Biochemist: Our starting design is a 64-residue minibinder against a bAvd-like domain-containing protein from Burkholderiaceae.

The target sequence, possibly one domain of that protein, is: MAAAKHLPVYKVAYDLFGVVTGAVRNMPRDLKQIVGSRLANEAMEIVMLIFRANSAANKVPHLDDLLERLEVINLSLRLAHDMQLIGIKPYAAAIALTDQVGKQVGGWRKHSASSPAAPRSRP

The starting binder is: MSEEQKLYNSLMKKFKEAGKNPEKEDEKLQQIMLDFLEHVENGDGDKEAYYAVFKKAYLDMVLA

Modelled complex:
Amino acid sequence: MAAAKHLPVYKVAYDLFGVVTGAVRNMPRDLKQIVGSRLANEAMEIVMLIFRANSAANKVPHLDDLLERLEVINLSLRLAHDMQLIGIKPYAAAIALTDQVGKQVGGWRKHSASSPAAPRSRP
Amino acid sequence: MSEEQKLYNSLMKKFKEAGKNPEKEDEKLQQIMLDFLEHVENGDGDKEAYYAVFKKAYLDMVLA
């Protein structure tokens, strides 16, 4: 099993994690709990899901979970930007990174779904 | 002290050390997360429990 850190999608997801972490840490403390907490949690979760999908025999559930969390990240970034909690430059960077993660995960999911390994996907 | 509390304390110490150099902080946080993920994925422990500890420590650091 190849290490997840060598996957192209890992680097993009890690970069997104970094941009999100910096943006949330710059929010006013009260707004971190209301707006930032969900964003930070979801950015961390997608990195963990890449590692889980990499090691799993049935990758599709993990990749589907990841794609759902990307939608939450997109919505949370838009909300934070609309509330002027994230400047235009970090917002644009984060949105571009979510698009890149989505494209690579989508391709990975399509490949995994068309090449089922063993019949252990029932849980 | 539980294994989970020991891990939490270790992570918070690493996060604090990473924050001492703001210009390198993002790079150090990346390394902390990567080291953690590699350790958990290569070990025999309860991955869900260790992931939960990392998530709590990270959120406590970010939201502080």
């Amino acid at each position: 099993m190849a290490a997840a850190k060598h996957l192209p999608v890992y680097k993009v997801a890690y970069d997104l994690f970094g941009v999100v972490t910096g943006a949330v840490r710059n929010m006013p403390r009260d707004l971190k709990q209301i707006v930032g907490s969900r964003l930070a949690n979801e950015a961390m979760e997608i990195v963990m899901l890449i590692f889980r999908a990499n090691s799993a025999a049935n990758k599709v559930p993990h990749l589907d979970d990841l794609l759902e969390r990307l939608e939450v990240i997109n919505l949370s970034l838009r909300l934070a930007h609309d509330m002027q909690l994230i400047g235009i430059k970090p917002y644009a960077a984060a949105i571009a990174l979510t698009d890149q993660v989505g494209k690579q995960v989508g391709g990975w999911r399509k490949h995994s779904a068309s090449s089922p390994a063993a019949p252990r996907s029932r849980p | 002290m539980s294994e989970e509390q020991k891990l939490y304390n270790s992570l918070m110490k690493k996060f604090k050390e990473a924050g001492k150099n703001p210009e390198k902080e993002d790079e150090k946080l990346q390394q902390i997360m990567l080291d953690f993920l590699e350790h958990v994925e290569n070990g025999d422990g309860d991955k869900e429990a260790y992931y939960a500890v990392f998530k709590k420590a990270y959120l406590d650091m970010v939201l502080a």

How does it sit on the target?

Structural biologist: All the structures and binding effects here are computed predictions, not measurements. The binder lays its second and third helices against a largely helical surface. In the middle, binder M33, F54 and Y58 cover a hydrophobic patch formed by target F17, M44 and M48. On one side, binder L37 and E41 meet target F51, and on the other, the binder's tail reaches target V24 and K32. Salt bridges link binder E25, E38, E48 and K55 to target R25, K5, R52 and E45, respectively. Each round is compared with the parent sequence, meaning the best design so far.

Biochemist: What does L63Y do in the first round?

Structural biologist: It is predicted to diminish binding, so L63 stays. At the end of helix 3, leucine and tyrosine both rest against target K32, Q33 and S37. The larger ring finds no new partner, while nearby contacts shift and binder M61 loses target R25. The extra bulk may disturb how the helix end settles.

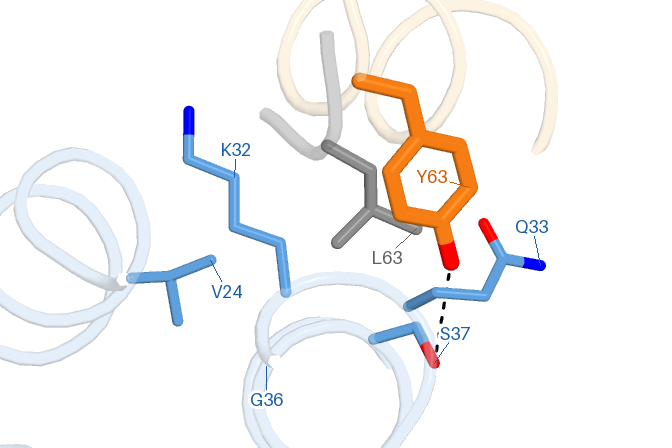
Binder swap L63Y beside target K32, Q33 and S37, with the old side chain gray, the new one orange and target residues blue. In every panel, a dashed line is a polar contact in that particular model; the text counts only contacts that most of the models share.

Biochemist: And K55I, also in helix 3?

Structural biologist: That swap is expected to hurt and is dropped. Isoleucine keeps the packing against target M44 and M48 but cannot make the salt bridge to target E45. Lysine seems to suit this spot because its carbon chain lies on the methionines while its charged tip reaches the acid.

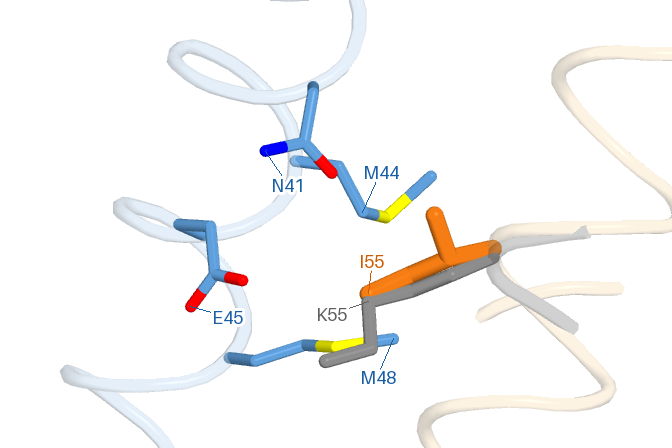
Binder swap K55I with target M44, E45 and M48.

Biochemist: What about Y51L+Y58F?

Structural biologist: The predicted effect is positive, and both swaps enter the parent sequence. In helix 3, binder L51 retains the tyrosine's contacts with target M48 and R52 and adds target F51, which binder V40 and K47 now also touch. Binder F58 gives up a hydrogen bond to target T21 and contact with A40, but stays against target F17, T21 and M44. Better hydrophobic packing could explain the gain, though neither swap can be credited alone.

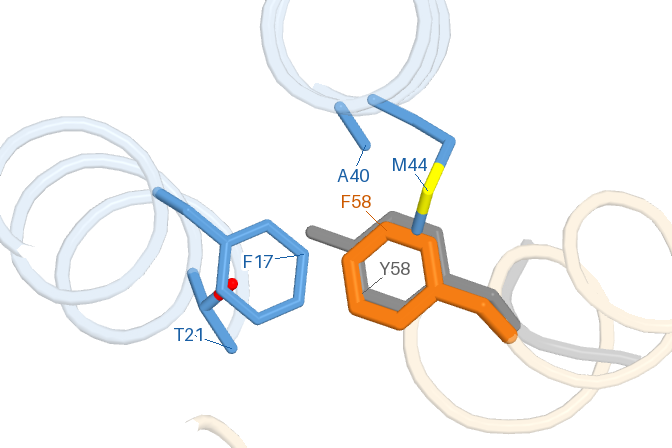
Binder swap Y58F among target F17, T21, A40 and M44.

Biochemist: How does E41L fare?

Structural biologist: It is predicted to diminish binding sharply, so E41 remains. Both side chains reach from helix 2 to target F51, and the contacts don't explain so large a loss. Perhaps this site prefers a polar end that can stay in water.

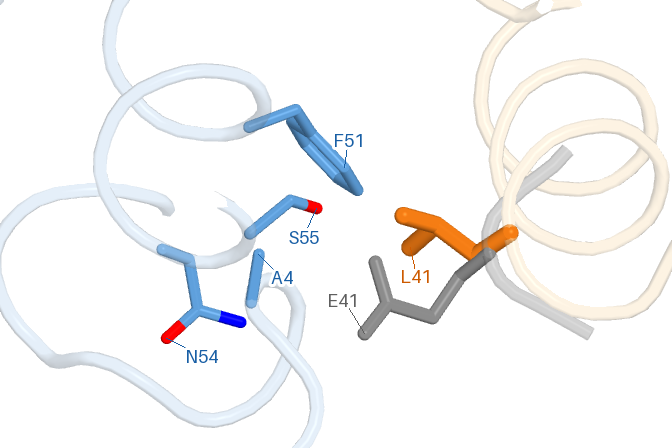
Binder swap E41L near target F51, N54 and S55.

Biochemist: What happens with L37V+F58I?

Structural biologist: The pair is expected to hurt badly and is discarded. In the parent sequence, binder L37 touches target Y10 and F51, while binder F58 covers target F17, T21 and M44. The variant cannot be placed reliably on the target, so its contacts are unknown. Both replacements are smaller and branch near the backbone, which might weaken packing from both helices at once.

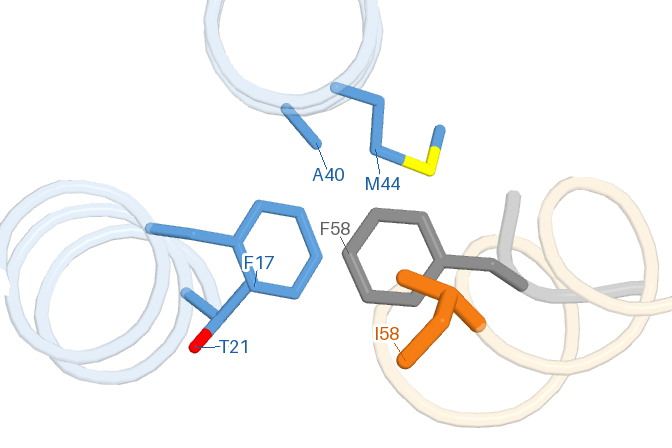
Binder swap F58I with target F17, T21, A40 and M44.

Biochemist: And the combination L34I+L37A+L63K?

Structural biologist: Its predicted effect is strongly negative, and none of it is kept. Beforehand, binder L34 meets target K5 and Y14, binder L37 meets target Y10 and F51, and binder L63 lies along target K32 and S37. Afterward, no trustworthy bound arrangement emerges. Alanine removes hydrophobic surface and lysine could repel target K32, but the causes can't be separated.

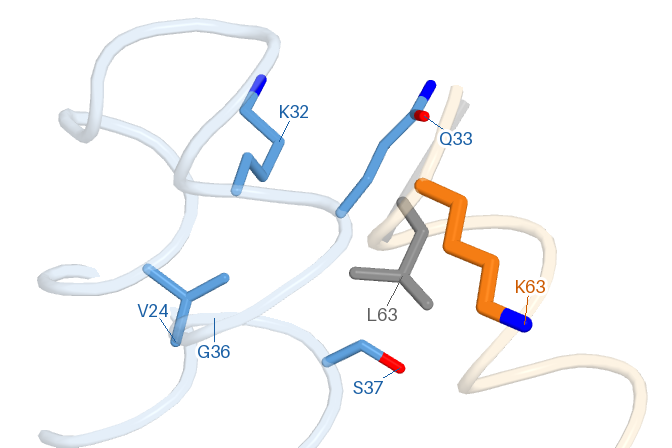
Binder swap L63K near target K32, Q33 and S37.

Biochemist: What does L34W do?

Structural biologist: Predicted binding is essentially unchanged, so the parent sequence keeps leucine. Tryptophan at this helix 2 site holds on to target K5 and Y14 and adds Y10. There seems to be room for a large ring, but little reward for it.

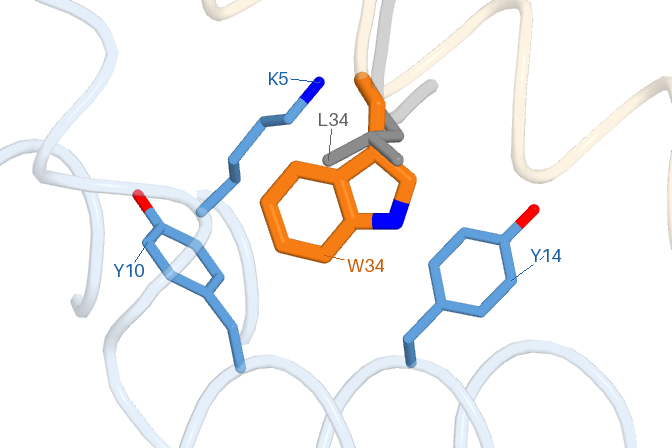
Binder swap L34W with target K5, Y10 and Y14.

Biochemist: How about E48D?

Structural biologist: It is expected to hurt, and glutamate stays. Either acid in helix 3 forms a salt bridge with target R52, but only glutamate also packs against that arginine. Its additional methylene probably matters, so conserving charge need not conserve the whole interaction.

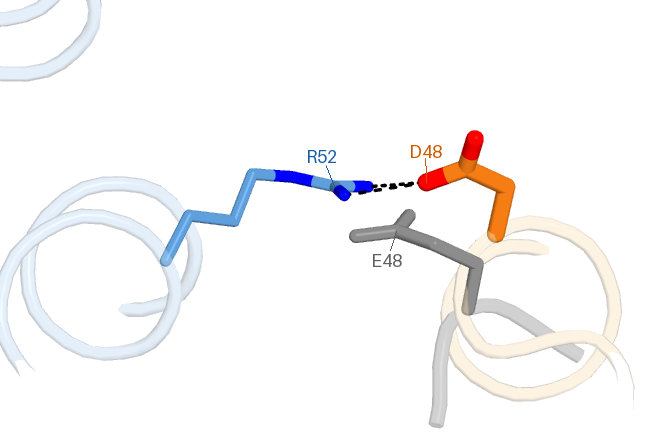
Binder swap E48D beside target R52.

Biochemist: What comes of L51K?

Structural biologist: This swap is predicted to boost binding and joins the parent sequence. The leucine touches target M48, F51 and R52, whereas lysine touches only M48. Elsewhere, binder V40 and K47 lose target F51, but binder L34 gains target Y10 and F51, and binder L37 gains target M48. Helix 2 may settle more favorably, although the contacts offer no clear explanation.

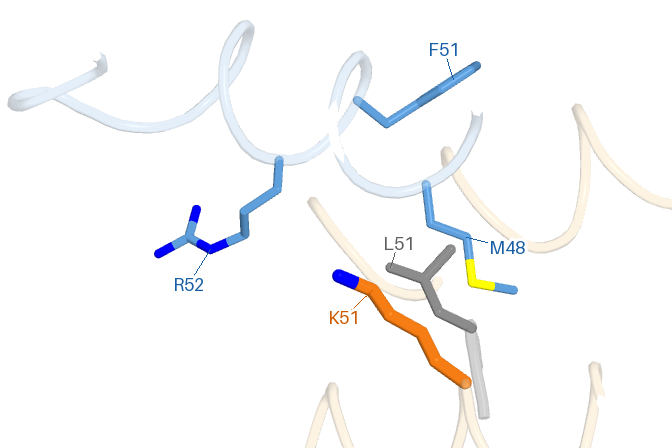
Binder swap L51K with target M48, F51 and R52.

Biochemist: And Q30M+K51I?

Structural biologist: The predicted effect is negative, so neither carries forward. In helix 2, binder Q30 makes hydrogen bonds with target Y10 and Y14. Methionine trades them for packing against target Y10, Y14, F17 and V47. Binder I51 keeps target M48 and adds R52, while binder E41 loses its hydrogen bond to target S55. The lost polar interactions may outweigh the added packing, but either swap could be responsible.

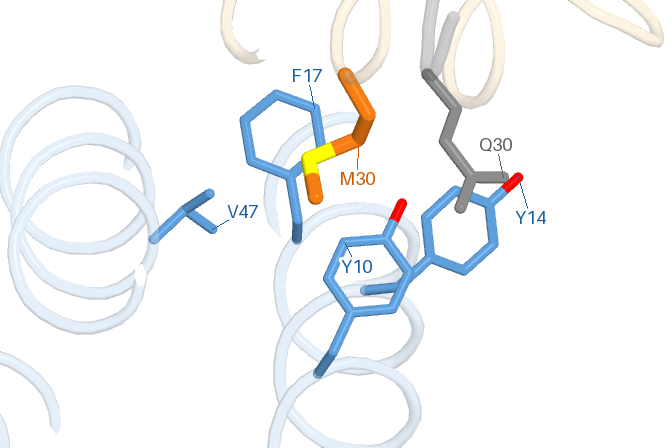
Binder swap Q30M among target Y10, Y14, F17 and V47.

Biochemist: What is the outcome for D26I?

Structural biologist: It is expected to help, and I26 becomes part of the parent sequence. The aspartate, early in helix 2, only grazes target Y14. Isoleucine sits against target G18 and T21, and binder Q30 now reaches target F17 and G18. Glycine leaves a shallow hollow on a helix surface, which a branched hydrophobic side chain plausibly fills better than a charged one.

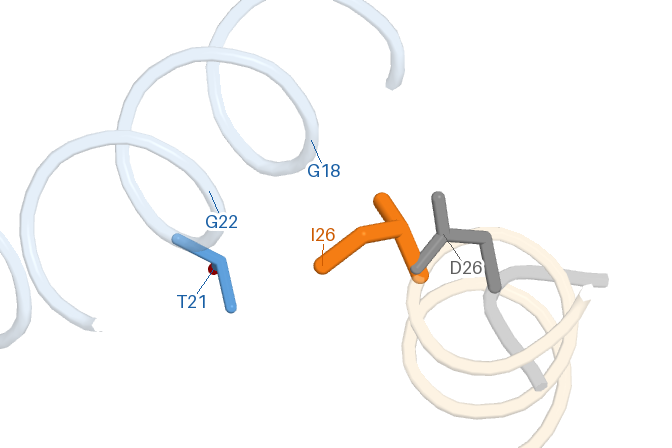
Binder swap D26I beside target G18, T21 and G22.

Biochemist: Where does L37F+E41R lead?

Structural biologist: Together they are predicted to diminish binding greatly and are set aside. Binder F37 touches the same target residues as leucine: V47, M48 and F51. Binder R41 loses the glutamate's contact with target F51 and its hydrogen bond to target S55, and brings a positive charge near target K5. Repulsion is a reasonable suspect, though the bulkier ring may contribute.

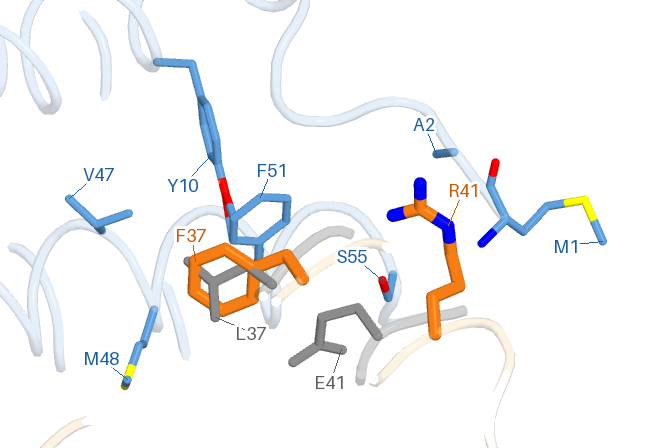
Binder swaps L37F+E41R with target V47, M48, F51 and S55.

Biochemist: What about L34A?

Structural biologist: The predicted effect is roughly neutral, leaving the parent sequence as it is. Leucine's contacts with target K5, Y10 and F51 give way to packing and a backbone hydrogen bond with target Y14. Taken with the tryptophan result, this suggests that side-chain size matters little here.

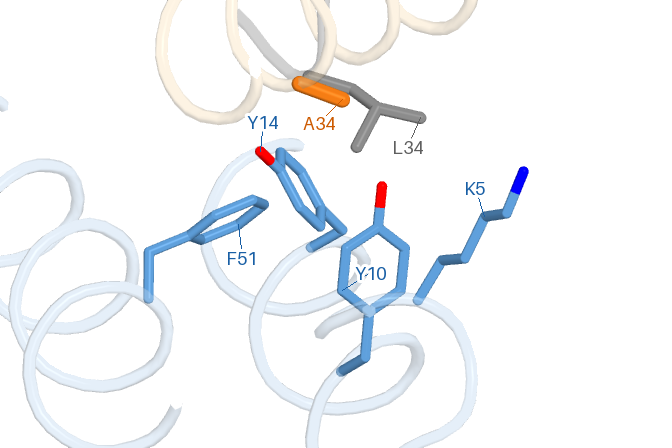
Binder swap L34A near target K5, Y10, Y14 and F51.

Biochemist: How does Q30V+F36Y turn out?

Structural biologist: It is expected to hurt considerably, so both helix 2 swaps are dropped. Binder V30 still touches target Y14 and F17 and adds Y10, but loses target G18 and the hydrogen bond to the Y14 backbone. Binder Y36 rests on target M48, which phenylalanine only brushes. Glutamine's polar tip again looks useful, although neither round replaces it alone.

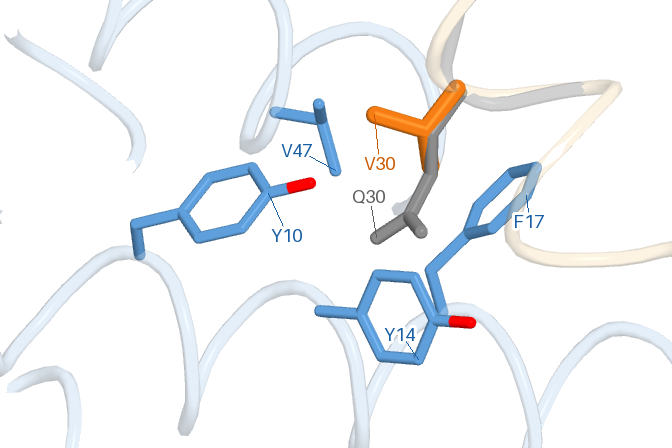
Binder swap Q30V near target Y10, Y14 and F17, with the old binder superimposed on the new pose.

Biochemist: And L34A+K51L+V62L?

Structural biologist: This trio is predicted to boost binding and gives the new parent sequence. Binder A34 again trades the leucine's partners for target Y14. Binder L51 keeps target M48 and regains target F51, as binder V40 and K47 also return to that ring. Near the end of helix 3, binder L62 touches target V24 and R25 as valine does, without the backbone hydrogen bond to target K32. Leucine favors a helix more than valine, which may contribute. Still, V62L is never tried alone, and the earlier advantage of lysine at binder position 51 suggests that context could matter.

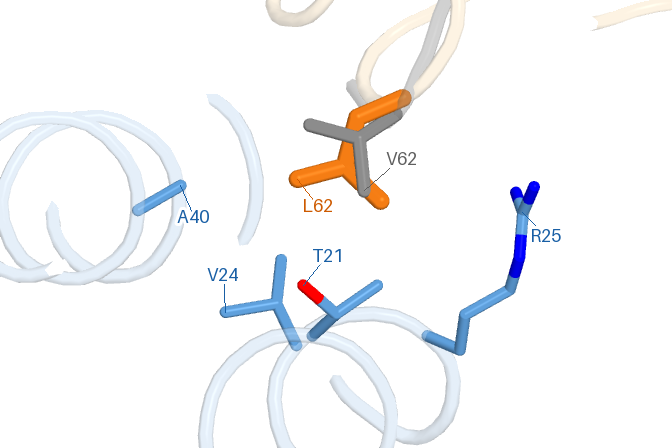
Binder swap V62L with target T21, V24, R25 and A40.

Biochemist: What does F58P+L62F do?

Structural biologist: The predicted effect is severely negative, and the parent sequence stands. Binder P58 keeps target F17 and M44 but loses T21, while binder F62 only skims target T21 and R25 in place of leucine's packing on V24 and R25. Proline lacks the backbone hydrogen that helices use for bonding, so it may distort helix 3 as well as removing the ring.

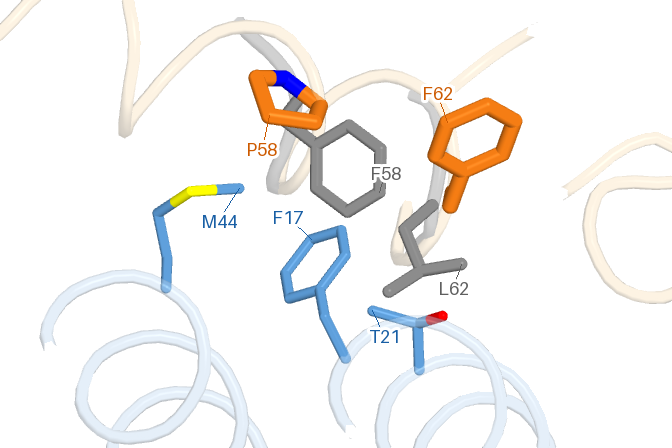
Binder swaps F58P+L62F near target F17, T21 and M44, with the old binder superimposed on the new pose.

Biochemist: How about A34L+F54V+F58Q?

Structural biologist: That set is expected to hurt a great deal and isn't kept. Binder L34 adds target Y10 and V47 to alanine's contact with Y14. However, binder F54 covers target M44 and M48, whereas valine hardly reaches M44. Binder Q58 retains target M44 but loses F17 and T21. Removing both rings probably leaves the central hydrophobic patch poorly covered.

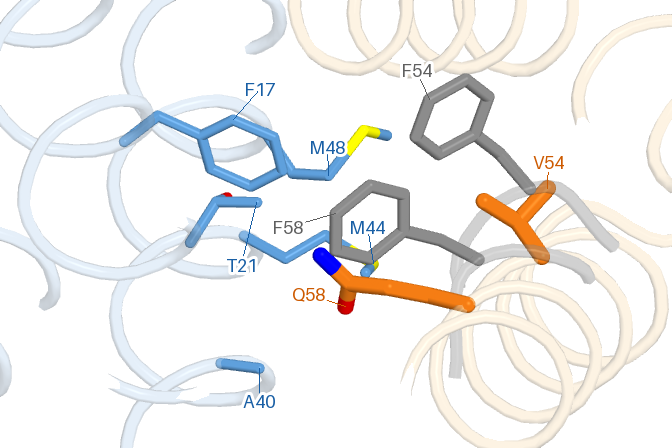
Binder swaps F54V+F58Q with target F17, T21, M44 and M48.

Biochemist: Which design comes out best overall?

Structural biologist: The one carrying D26I+L34A+Y51L+Y58F+V62L relative to the start. Its predicted binding is far better than the starting design's, and its interface is modelled with confidence.

Its sequence is: MSEEQKLYNSLMKKFKEAGKNPEKEIEKLQQIMADFLEHVENGDGDKEAYLAVFKKAFLDMLLA

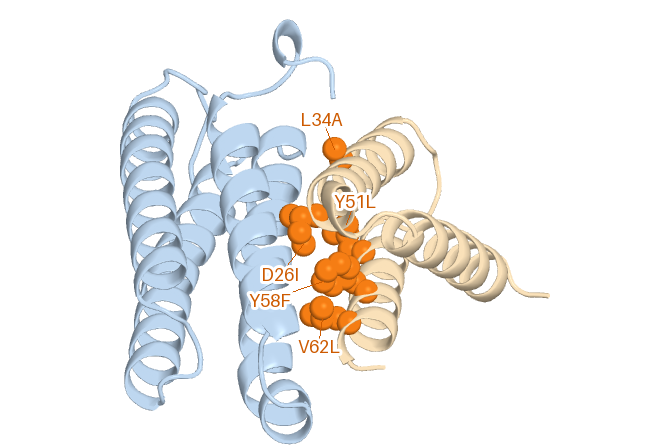
The whole final complex, with the target pale blue, the binder pale orange and side chains that differ from the start as orange spheres.

Biochemist: So what does this target want from a binder?

Structural biologist: The predictions favor a hydrophobic center, with binder M33 and the aromatic F54 and F58 covering target F17, M44 and M48. Around it, they favor aliphatic side chains: binder I26 against target G18 and T21, binder L37 against target F51, and binder L62 and L63 toward target V24 and K32. Binder position 34 tolerates small or large side chains, and position 51 can take leucine or lysine, depending on its company.

They also favor keeping particular polar residues: binder Q30 for its hydrogen bond to target Y14, binder E41 beside target F51, and the long, charged binder E48 and K55 opposite target R52 and E45. They argue against shortening binder E48, making K55 or E41 hydrophobic, or putting tyrosine at binder position 63. On the less direct evidence of combined swaps, they also discourage replacing binder Q30 or L37, placing a positive charge near target K5, introducing proline into helix 3, or removing the central aromatic rings.